Designing a nanobody against a SprT-like domain-containing protein

The surface that this nanobody covers on its target, a SprT-like domain-containing protein, is built largely from beta strands and the loops beside them, with a helix at one side. It mixes aromatic and aliphatic side chains with polar and charged ones. All structures and binding effects described here come from computation, and none has been measured in a laboratory.

The target sequence is: MDIYYDIKLKKKWIKILDTFIYKYSNSCNLNILICETNKKNIYGETIFDNESALIKINFNAGDIEDTFVHELAHCISQERSHKLIWRRCYRRLNKIDNG

The starting nanobody sequence is: DVQLVESGGGLVHPGGSLRLSCAASGRTSLINFMGWFRQAPGKDREFVAAIDMRSGSAYYADSVQGRFTISRDNDKNSVYLQMNSLKPEDTAVYYCAAFARDPYYGRIVGLSYWGRGTQVTVSS

The two are predicted to dock like this:
């Protein structure tokens, strides 16, 4: 998993995203571009294919790691809804230890 | 380093079309994504479109889906944004961006490179 992000993100968000790279790097082989969104009532969204994804994160709402794991689960499962396949992937990601 | 040179901006009437171009030079082999962002006066910069430089997969903001098409030319290290059915809301400075691997830090730190921007104005 390779992660790329907009360098104009605030430094505190970059540090959080670097933690995600370390923790989740072995979860898939996708190239992921991360962008900020400021849309109200949205924690995040994702657009993906088999090889890459765009993940948008609202850094001002909710738990940023949970948002990232939620959107990553869509990319890994190739499922846009919260069906069983997505739920299995989401639970697996939440069990990952740092190491 | 990567340098990005944009062209193709201008003034157009609503419903018109423009084609933006961006040529990349330098360490282009490390680029994984290229794309377009825009900023209207008094607003935050927003995502418009991106393309995976390896697979050719393209991604669009909802506001431009179906009207804009991003493409690449691997031989010229260039990306293009075909903008059709332009609306006054599309008026902004459009920035080309490239997102590259850092050869020293690998996947931990991604690098972004930005062009100077090109003005697109959609007005009666």
């Amino acid at each position: 998993m390779d992660i790329y992000y907009d360098i104009k993100l605030k430094k505190k968000w970059i540090k959080i995203l670097d933690t995600f790279i370390y923790k989740y790097s072995n979860s898939c082989n996708l190239n992921i571009l991360i962008c900020e969104t400021n849309k109200k009532n949205i924690y995040g969204e994702t657009i993906f294919d088999n090889e890459s994804a765009l993940i948008k994160i609202n850094f001002n709402a909710g738990d940023i790691e949970d948002t990232f794991v939620h959107e990553l689960a869509h990319c890994i499962s190739q499922e846009r809804s919260h069906k069983l396949i997505w739920r299995r992937c989401y639970r697996r990601l939440n069990k990952i230890d740092n190491g | 380093d990567v340098q990005l040179v944009e062209s193709g901006g201008g003034l157009v009437h609503p419903g018109g079309s423009l084609r933006l171009s961006c040529a990349a030079s330098g360490r282009t082999s490390l680029i994984n994504f290229m794309g377009w962002f825009r900023q209207a006066p008094g607003k935050d910069r927003e995502f418009v479109a991106a393309i995976d430089m390896r697979s050719g997969s393209a991604y669009y903001a909802d506001s431009v889906q179906g009207r804009f098409t991003i493409s690449r030319d691997n031989d010229k290290n260039s990306v293009y944004l075909q903008m059709n059915s332009l609306k006054p809301e599309d008026t902004a400075v459009y920035y080309c961006a490239a997102f590259a691997r850092d050869p020293y830090y690998g996947r931990i730190v991604g690098l972004s490179y930005w062009g100077r921007g090109t003005q697109v104005t959609v007005s009666s």

Residues are numbered sequentially along each chain, without an antibody numbering scheme. At the start, the binder's CDR1 loop lies against target Y4, N31, L33 and S52, CDR2 meets the target from I47 to S52, and CDR3 follows the target's N-terminal strand from D2 to I7. The framework joins in, with binder R45 forming a salt bridge to target D6. Every substitution is made in the binder, and each variant is built from and compared with the best design so far, the incumbent.

The variant combining N32D, F99M and I108Q is thought to leave the binder less able to bind the target. In the starting design, binder N32 hydrogen-bonds to target Y4, F99 rests against target Y4, Y5 and L33, and I108 only grazes target Y5, D18 and I21. The variant has no reliable pose. Losing an aromatic ring or adding a charge near target Y4 could be responsible, but the substitutions cannot be separated.

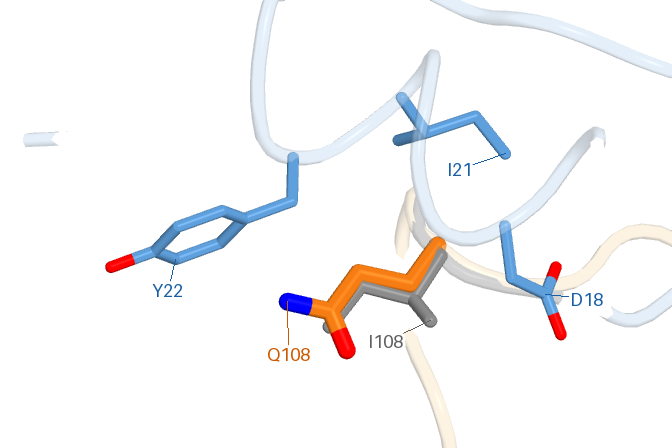
I108Q near target D18, I21 and Y22, with the variant laid onto the earlier design's pose and, as in all close-ups, the old side chain gray, the new one orange and target residues blue. The close-ups each come from a single predicted structure, whose polar contacts are dashed; a bond that most other predictions lack is treated as absent in the text.

For V109I with S112V, predicted affinity is lower than the incumbent's. Binder V109 sits at the fringe of target Y5 and D18, while S112 hydrogen-bonds to the backbone of target I7. Valine has no hydroxyl to offer there, a possible cost, although the model is too uncertain to show either new side chain's contacts. The starting design remains the incumbent.

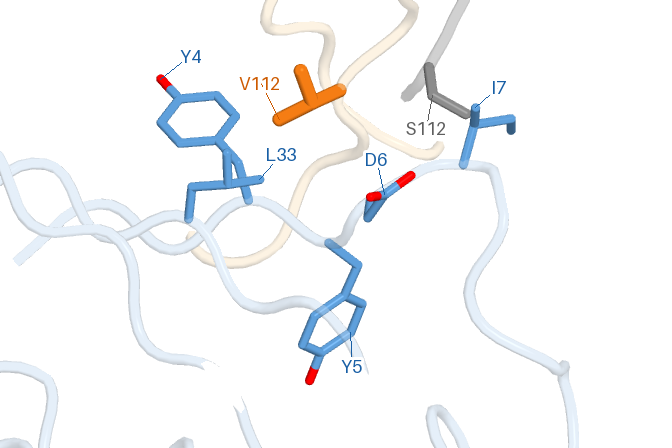
S112V beside target Y5, D6 and I7.

Following D52L and V109R, the binder is predicted to bind more strongly. In CDR2, binder D52 hydrogen-bonds to target S52, and leucine replaces that bond with packing. In CDR3, arginine reaches much farther than valine, lying against target Y5 and I21 and forming a salt bridge with D18 on the helix. Its hydrocarbon stem and charged tip suit such a mixed patch. Either substitution may supply the gain, and both pass into the new incumbent.

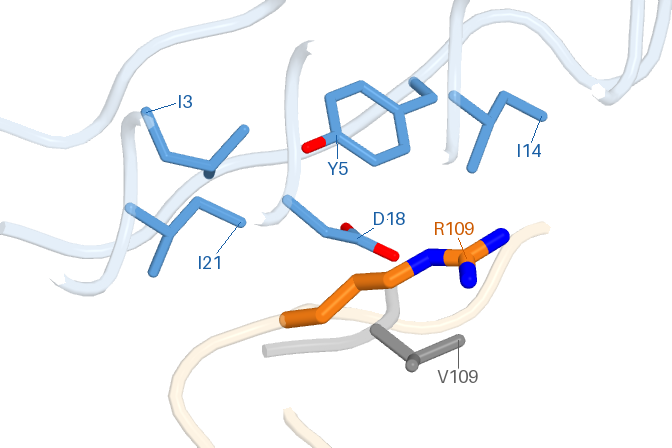
V109R among target Y5, D18 and I21.

N32D and R109W, when placed in the incumbent, shift predicted binding very unfavorably. Tryptophan cannot keep the salt bridge between binder R109 and target D18, and aspartate replaces the neutral amide beside target Y4 with a negative charge. Both are plausible costs, but with no dependable pose they remain inferences.

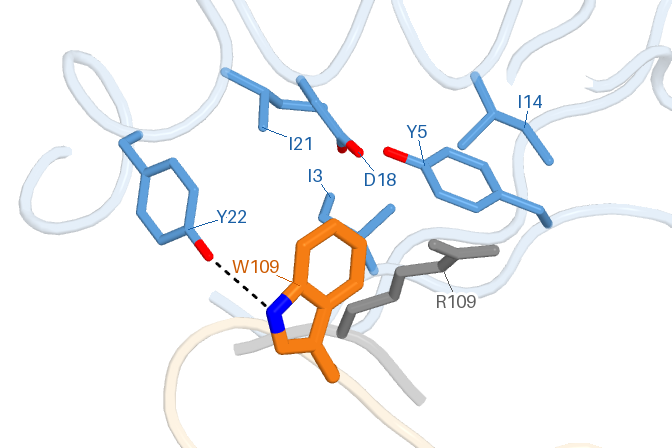
R109W near target Y5, D18, I21 and Y22.

What Y59F does to predicted binding is reduce it. In the incumbent, binder Y59 lies on target I47 and L54 and hydrogen-bonds to the backbone of target S52. Phenylalanine lacks the hydroxyl and settles against target D49 and S52 instead. Neighboring contacts rearrange too: binder S57 loses its hydrogen bond to target D49 and F33 leaves target S52, while N32 gains a bond to target N31. In this setting the new contacts apparently fail to repay the lost ones, and tyrosine stays.

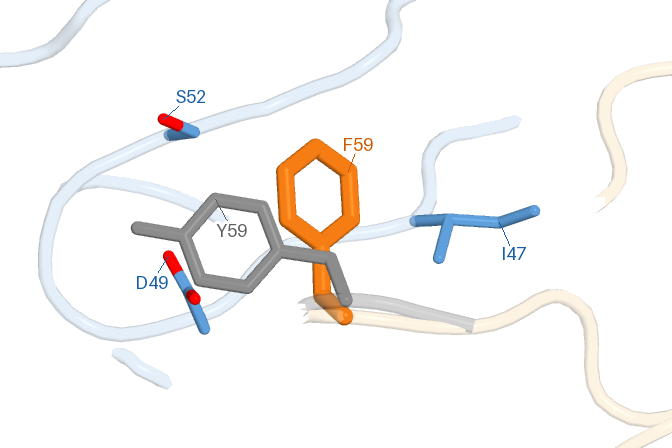
Y59F beside target I47, D49 and S52, with the old binder laid onto the new pose.

The L52N and S112A variant is expected to be less able to bind the target. Binder L52 rests against target S52, whereas S112 makes only glancing contact with target Y5 and I7 in this incumbent. Asparagine gives up a nonpolar surface and alanine gives up a hydroxyl. The variant cannot be placed with confidence, so it is unclear which matters more.

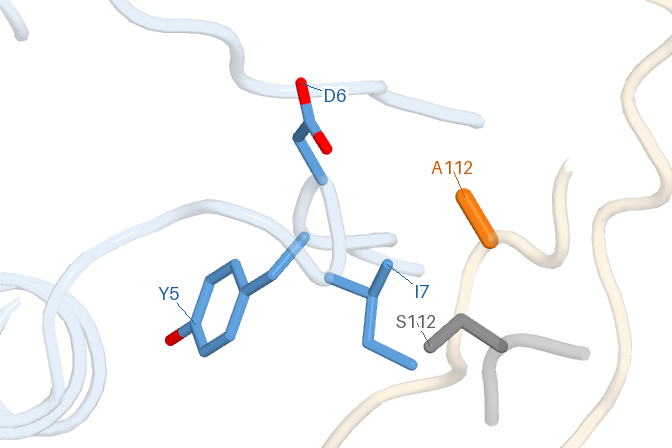
S112A near target Y5, D6 and I7.

With L52M and F99K, computed affinity is far lower than the incumbent's. Binder F99 covers target Y4 and L33, and lysine would bring a charge into that largely hydrophobic site. Methionine keeps position 52 nonpolar but changes the shape presented to target S52. The lysine is the more obvious suspect on chemical grounds, though no trustworthy pose is available to confirm it.

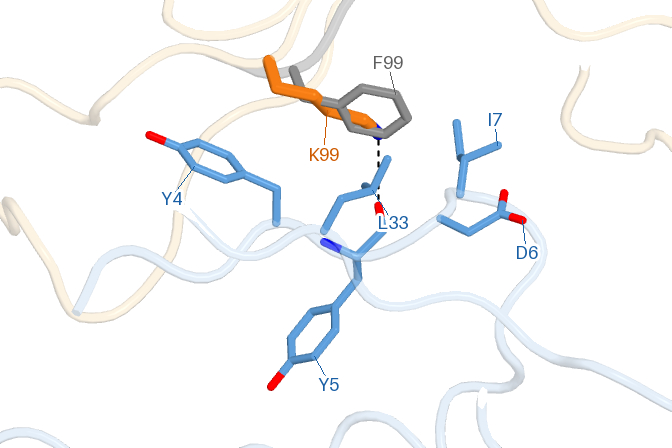
F99K near target Y4, Y5 and L33.

Following F33Y, the binder is predicted to bind far more weakly. Binder F33, in CDR1, nestles among target Y4, N31, L33 and S52. The substitution adds only a hydroxyl, yet the model no longer finds a convincing pose. A reasonable inference is that this site has no room, or no hydrogen-bond partner, for a polar group at the tip of the ring. A substitution that looks conservative can be severe in an enclosed position.

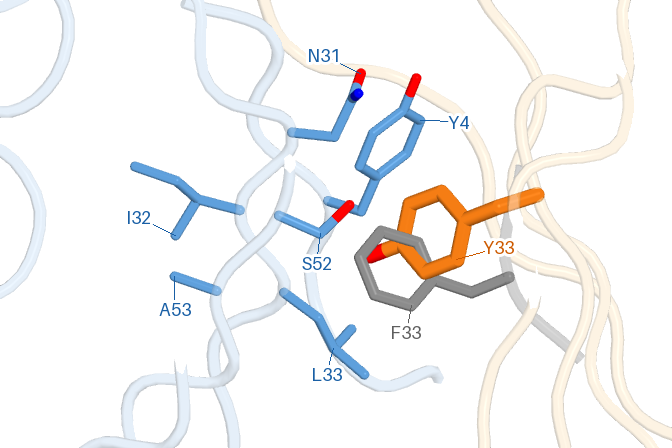
F33Y among target Y4, N31, L33 and S52.

L52K and S112W, introduced together, shift computed binding sharply for the worse. Lysine adds a charge where binder L52 meets target S52, and tryptophan puts a bulky ring where the small S112 skims target Y5 and I7. A light contact need not mean that there is spare room. Crowding and the new charge are both possible causes, and the pose is too doubtful to distinguish them.

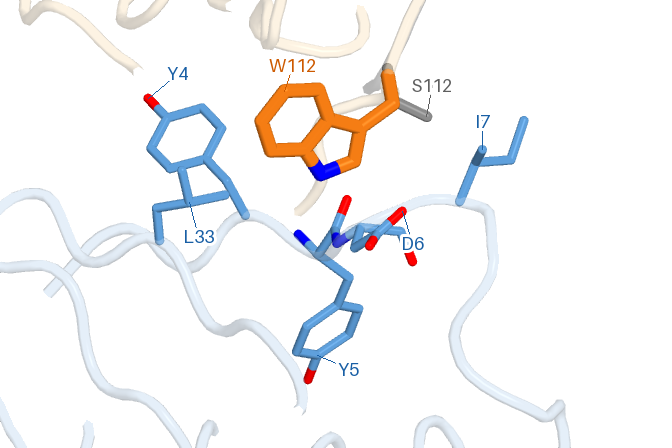
S112W near target Y5, D6 and I7, with the variant laid onto the earlier design's pose.

The effect of G110A on predicted binding is to improve it. Binder G110, in CDR3, makes a backbone-to-backbone hydrogen bond with target I3, and alanine instead packs against target Y4 and Y5. Elsewhere, binder N32 gains a hydrogen bond to target N31, while F33 loses contact with target S52 and R109 with target Y5. The added methyl group probably fills a small space by the tyrosines, and it may also stiffen the loop. This variant becomes the incumbent.

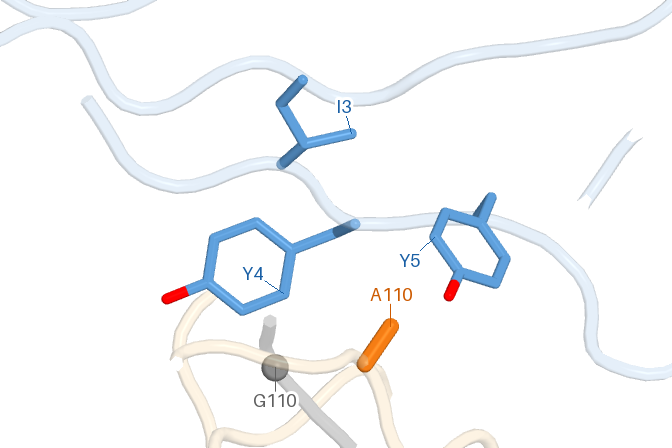
G110A beside target I3, Y4 and Y5.

The N32Q and A110M variant is thought to leave the binder much less able to bind. Binder N32 hydrogen-bonds to target Y4 and N31, and A110 fits against target Y4 and Y5. Both substitutions lengthen a side chain next to the same target strand. No reliable pose emerges, perhaps because methionine overfills a space that suits a methyl group, although glutamine may contribute.

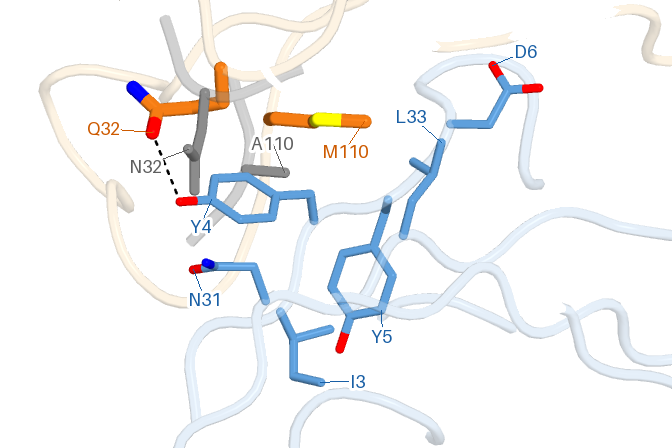
A110M and N32Q around target Y4, Y5 and N31.

For N32R, S55G and Y59F together, predicted affinity is far higher than the incumbent's. Binder R32 keeps the packing against target Y4 but gives up asparagine's hydrogen bonds. In CDR2, G55 loses serine's bond to target E51 and barely reaches that residue. F59 loses tyrosine's bonds to target S52, but keeps its packing on target I47, S52, A53 and L54 and extends it to F48. Binder F33 also regains target S52, and A110 leaves target Y4. In the framework, F37 meets target C35, D44 bonds to target N38, and R45 escapes the like charge of target K8, although D62 loses a salt bridge to target K39.

All three substitutions are carried forward, and none can take the credit alone. Y59F by itself lowers predicted binding in an earlier incumbent, so its value may depend on its neighbors, or the other substitutions may outweigh its cost.

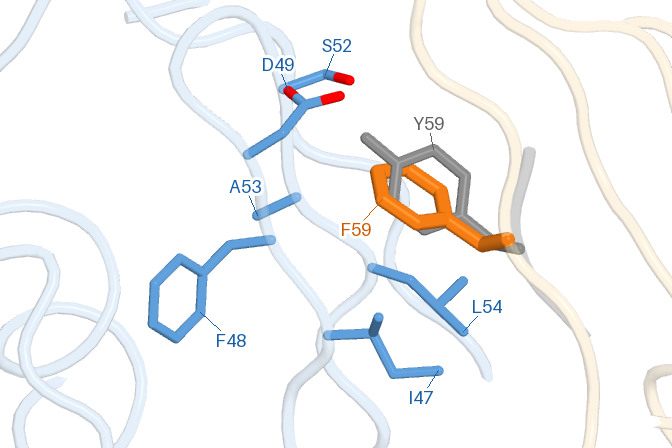
Y59F against target I47, F48, S52, A53 and L54.

Following A100L, the binder is expected to bind more weakly. At this CDR3 position, alanine and leucine alike only brush target Y4, so the extra bulk buys no new packing. Neighboring binder F99 loses contact with target D6, which hints at a disturbed loop, but the contacts explain little beyond that.

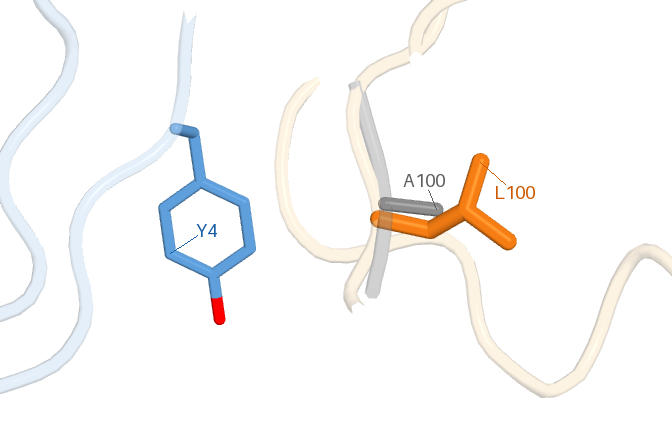
A100L near target Y4.

L52V, when placed in the incumbent, shifts predicted binding strongly in the unfavorable direction. Binder L52 now lies against target N31 and E51, whereas the shorter valine merely grazes target S52. Hydrogen bonds from the binder's G56 backbone to target E51 and from S57 to target S52 disappear, as does the packing of R101 on target Y4. Binder D62 recovers its salt bridge to target K39, but R45 again approaches the positive target K8. Since both side chains are hydrophobic, leucine's reach and shape appear to be what helps seat CDR2.

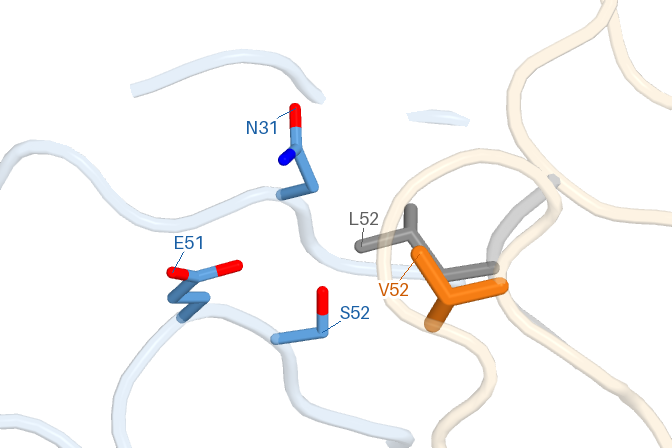
L52V near target N31, E51 and S52.

What R32W, F33H and G55M do to computed binding is greatly reduce it. Tryptophan replaces the flexible binder arginine on target Y4, histidine makes the ring facing target N31 and L33 smaller and more polar, and methionine adds a side chain near target E51. The pose is uncertain. The outcome fits the sensitivity seen with F33Y, without isolating position 33.

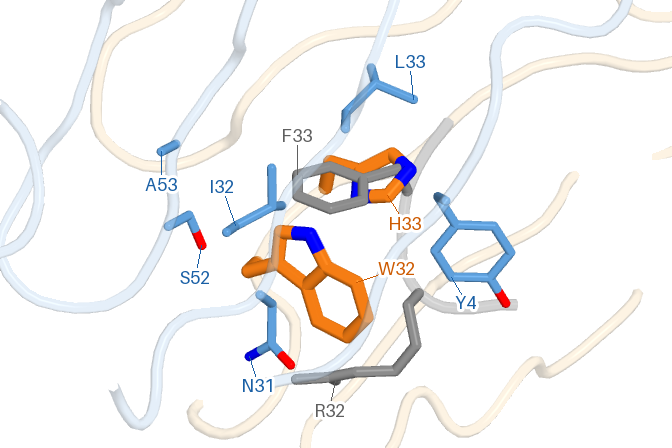
F33H and R32W around target Y4, N31, L33 and S52.

The variant carrying R32K, L52T and S112P is predicted to be far less able to bind, and has no credible pose. Lysine preserves the charge next to target Y4. Threonine, like valine, is short and beta-branched, and may fail to reach target N31 and E51. Proline removes both the hydroxyl and the backbone NH of binder S112, which here hydrogen-bonds to target D6 and the backbone of I7. Any of the three could contribute.

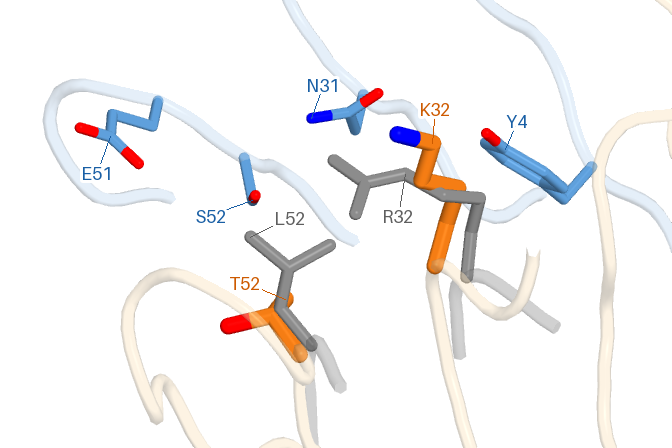
L52T and R32K near target Y4, N31, E51 and S52.

With S57Y, F99M and R101F, modelled affinity is far below the incumbent's. Binder S57 hydrogen-bonds to target D49 and S52, F99 spans target Y4, Y5, D6 and L33, and R101 lies on target Y4 while bonding to the backbone of I3. The new contacts cannot be read with confidence, but bulky rings in place of two polar residues, and a flexible chain in place of a ring, could upset both CDR2 and CDR3.

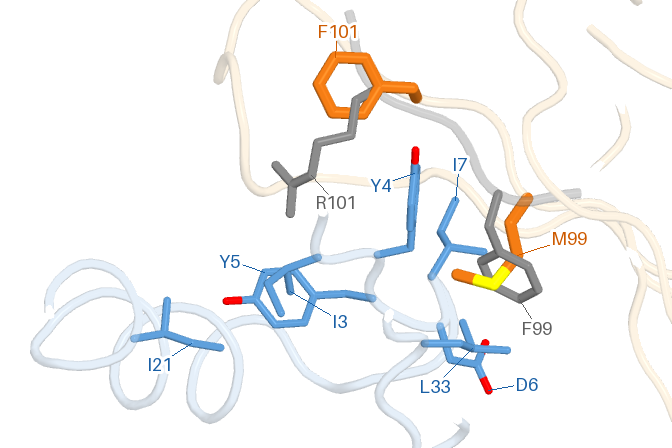
F99M and R101F near target I3, Y4, Y5 and L33.

Following R32D, F33A and G56D, the binder is predicted to bind much more weakly. The charge beside target Y4 is reversed, and the ring that fills the site by target N31 and L33 is removed. An aspartate also appears where the binder's G56 backbone bonds to target E51, inviting repulsion. All are plausible liabilities, and without a dependable pose none can be singled out.

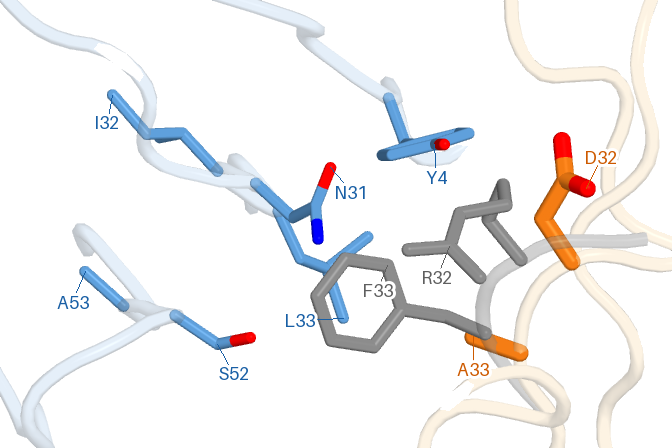
F33A and R32D around target Y4, N31, L33 and S52.

The best design overall carries N32R, D52L, S55G, Y59F, V109R and G110A. Its modelled interface is confident, and its predicted binding is far better than that of the starting nanobody.

Its sequence is: DVQLVESGGGLVHPGGSLRLSCAASGRTSLIRFMGWFRQAPGKDREFVAAILMRGGSAFYADSVQGRFTISRDNDKNSVYLQMNSLKPEDTAVYYCAAFARDPYYGRIRALSYWGRGTQVTVSS

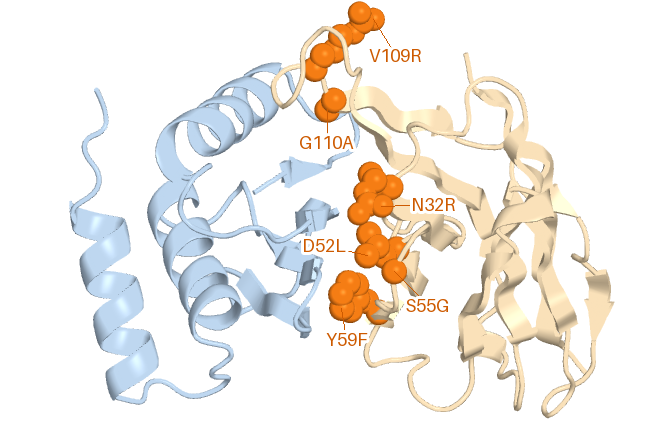
The whole final complex, with the target pale blue, the binder pale orange and the side chains that differ from the start as orange spheres.

The predictions favor a binder that closely covers the target's N-terminal strand and the neighboring patch at N31 and L33. Binder R32, F33, F99 and R101 all gather on target Y4. The clearest preferences, each supported by a single substitution, are phenylalanine over tyrosine at binder position 33, leucine over valine at 52, alanine over glycine at 110 and alanine over leucine at 100. Phenylalanine at 99 and serine at 112 also look worth keeping, though they are changed only in combinations.

On the target's I47 to L54 stretch, the models favor an aromatic ring at binder position 59, with tyrosine or phenylalanine depending on context, and small residues at 56 and 57 that hydrogen-bond to target E51, D49 and S52. Binder R45 and R107 pair with the acidic target D6 and D2. Arginine at 109 belongs to an improving pair of substitutions, but its salt bridge to target D18 is not among the final model's main contacts, so it is a less certain anchor.

The predictions argue against a more polar ring at binder position 33, a short branched residue at 52 and extra bulk at 100. More tentatively, they disfavor aspartate at 32, lysine at 99 and large side chains at 110 or 112.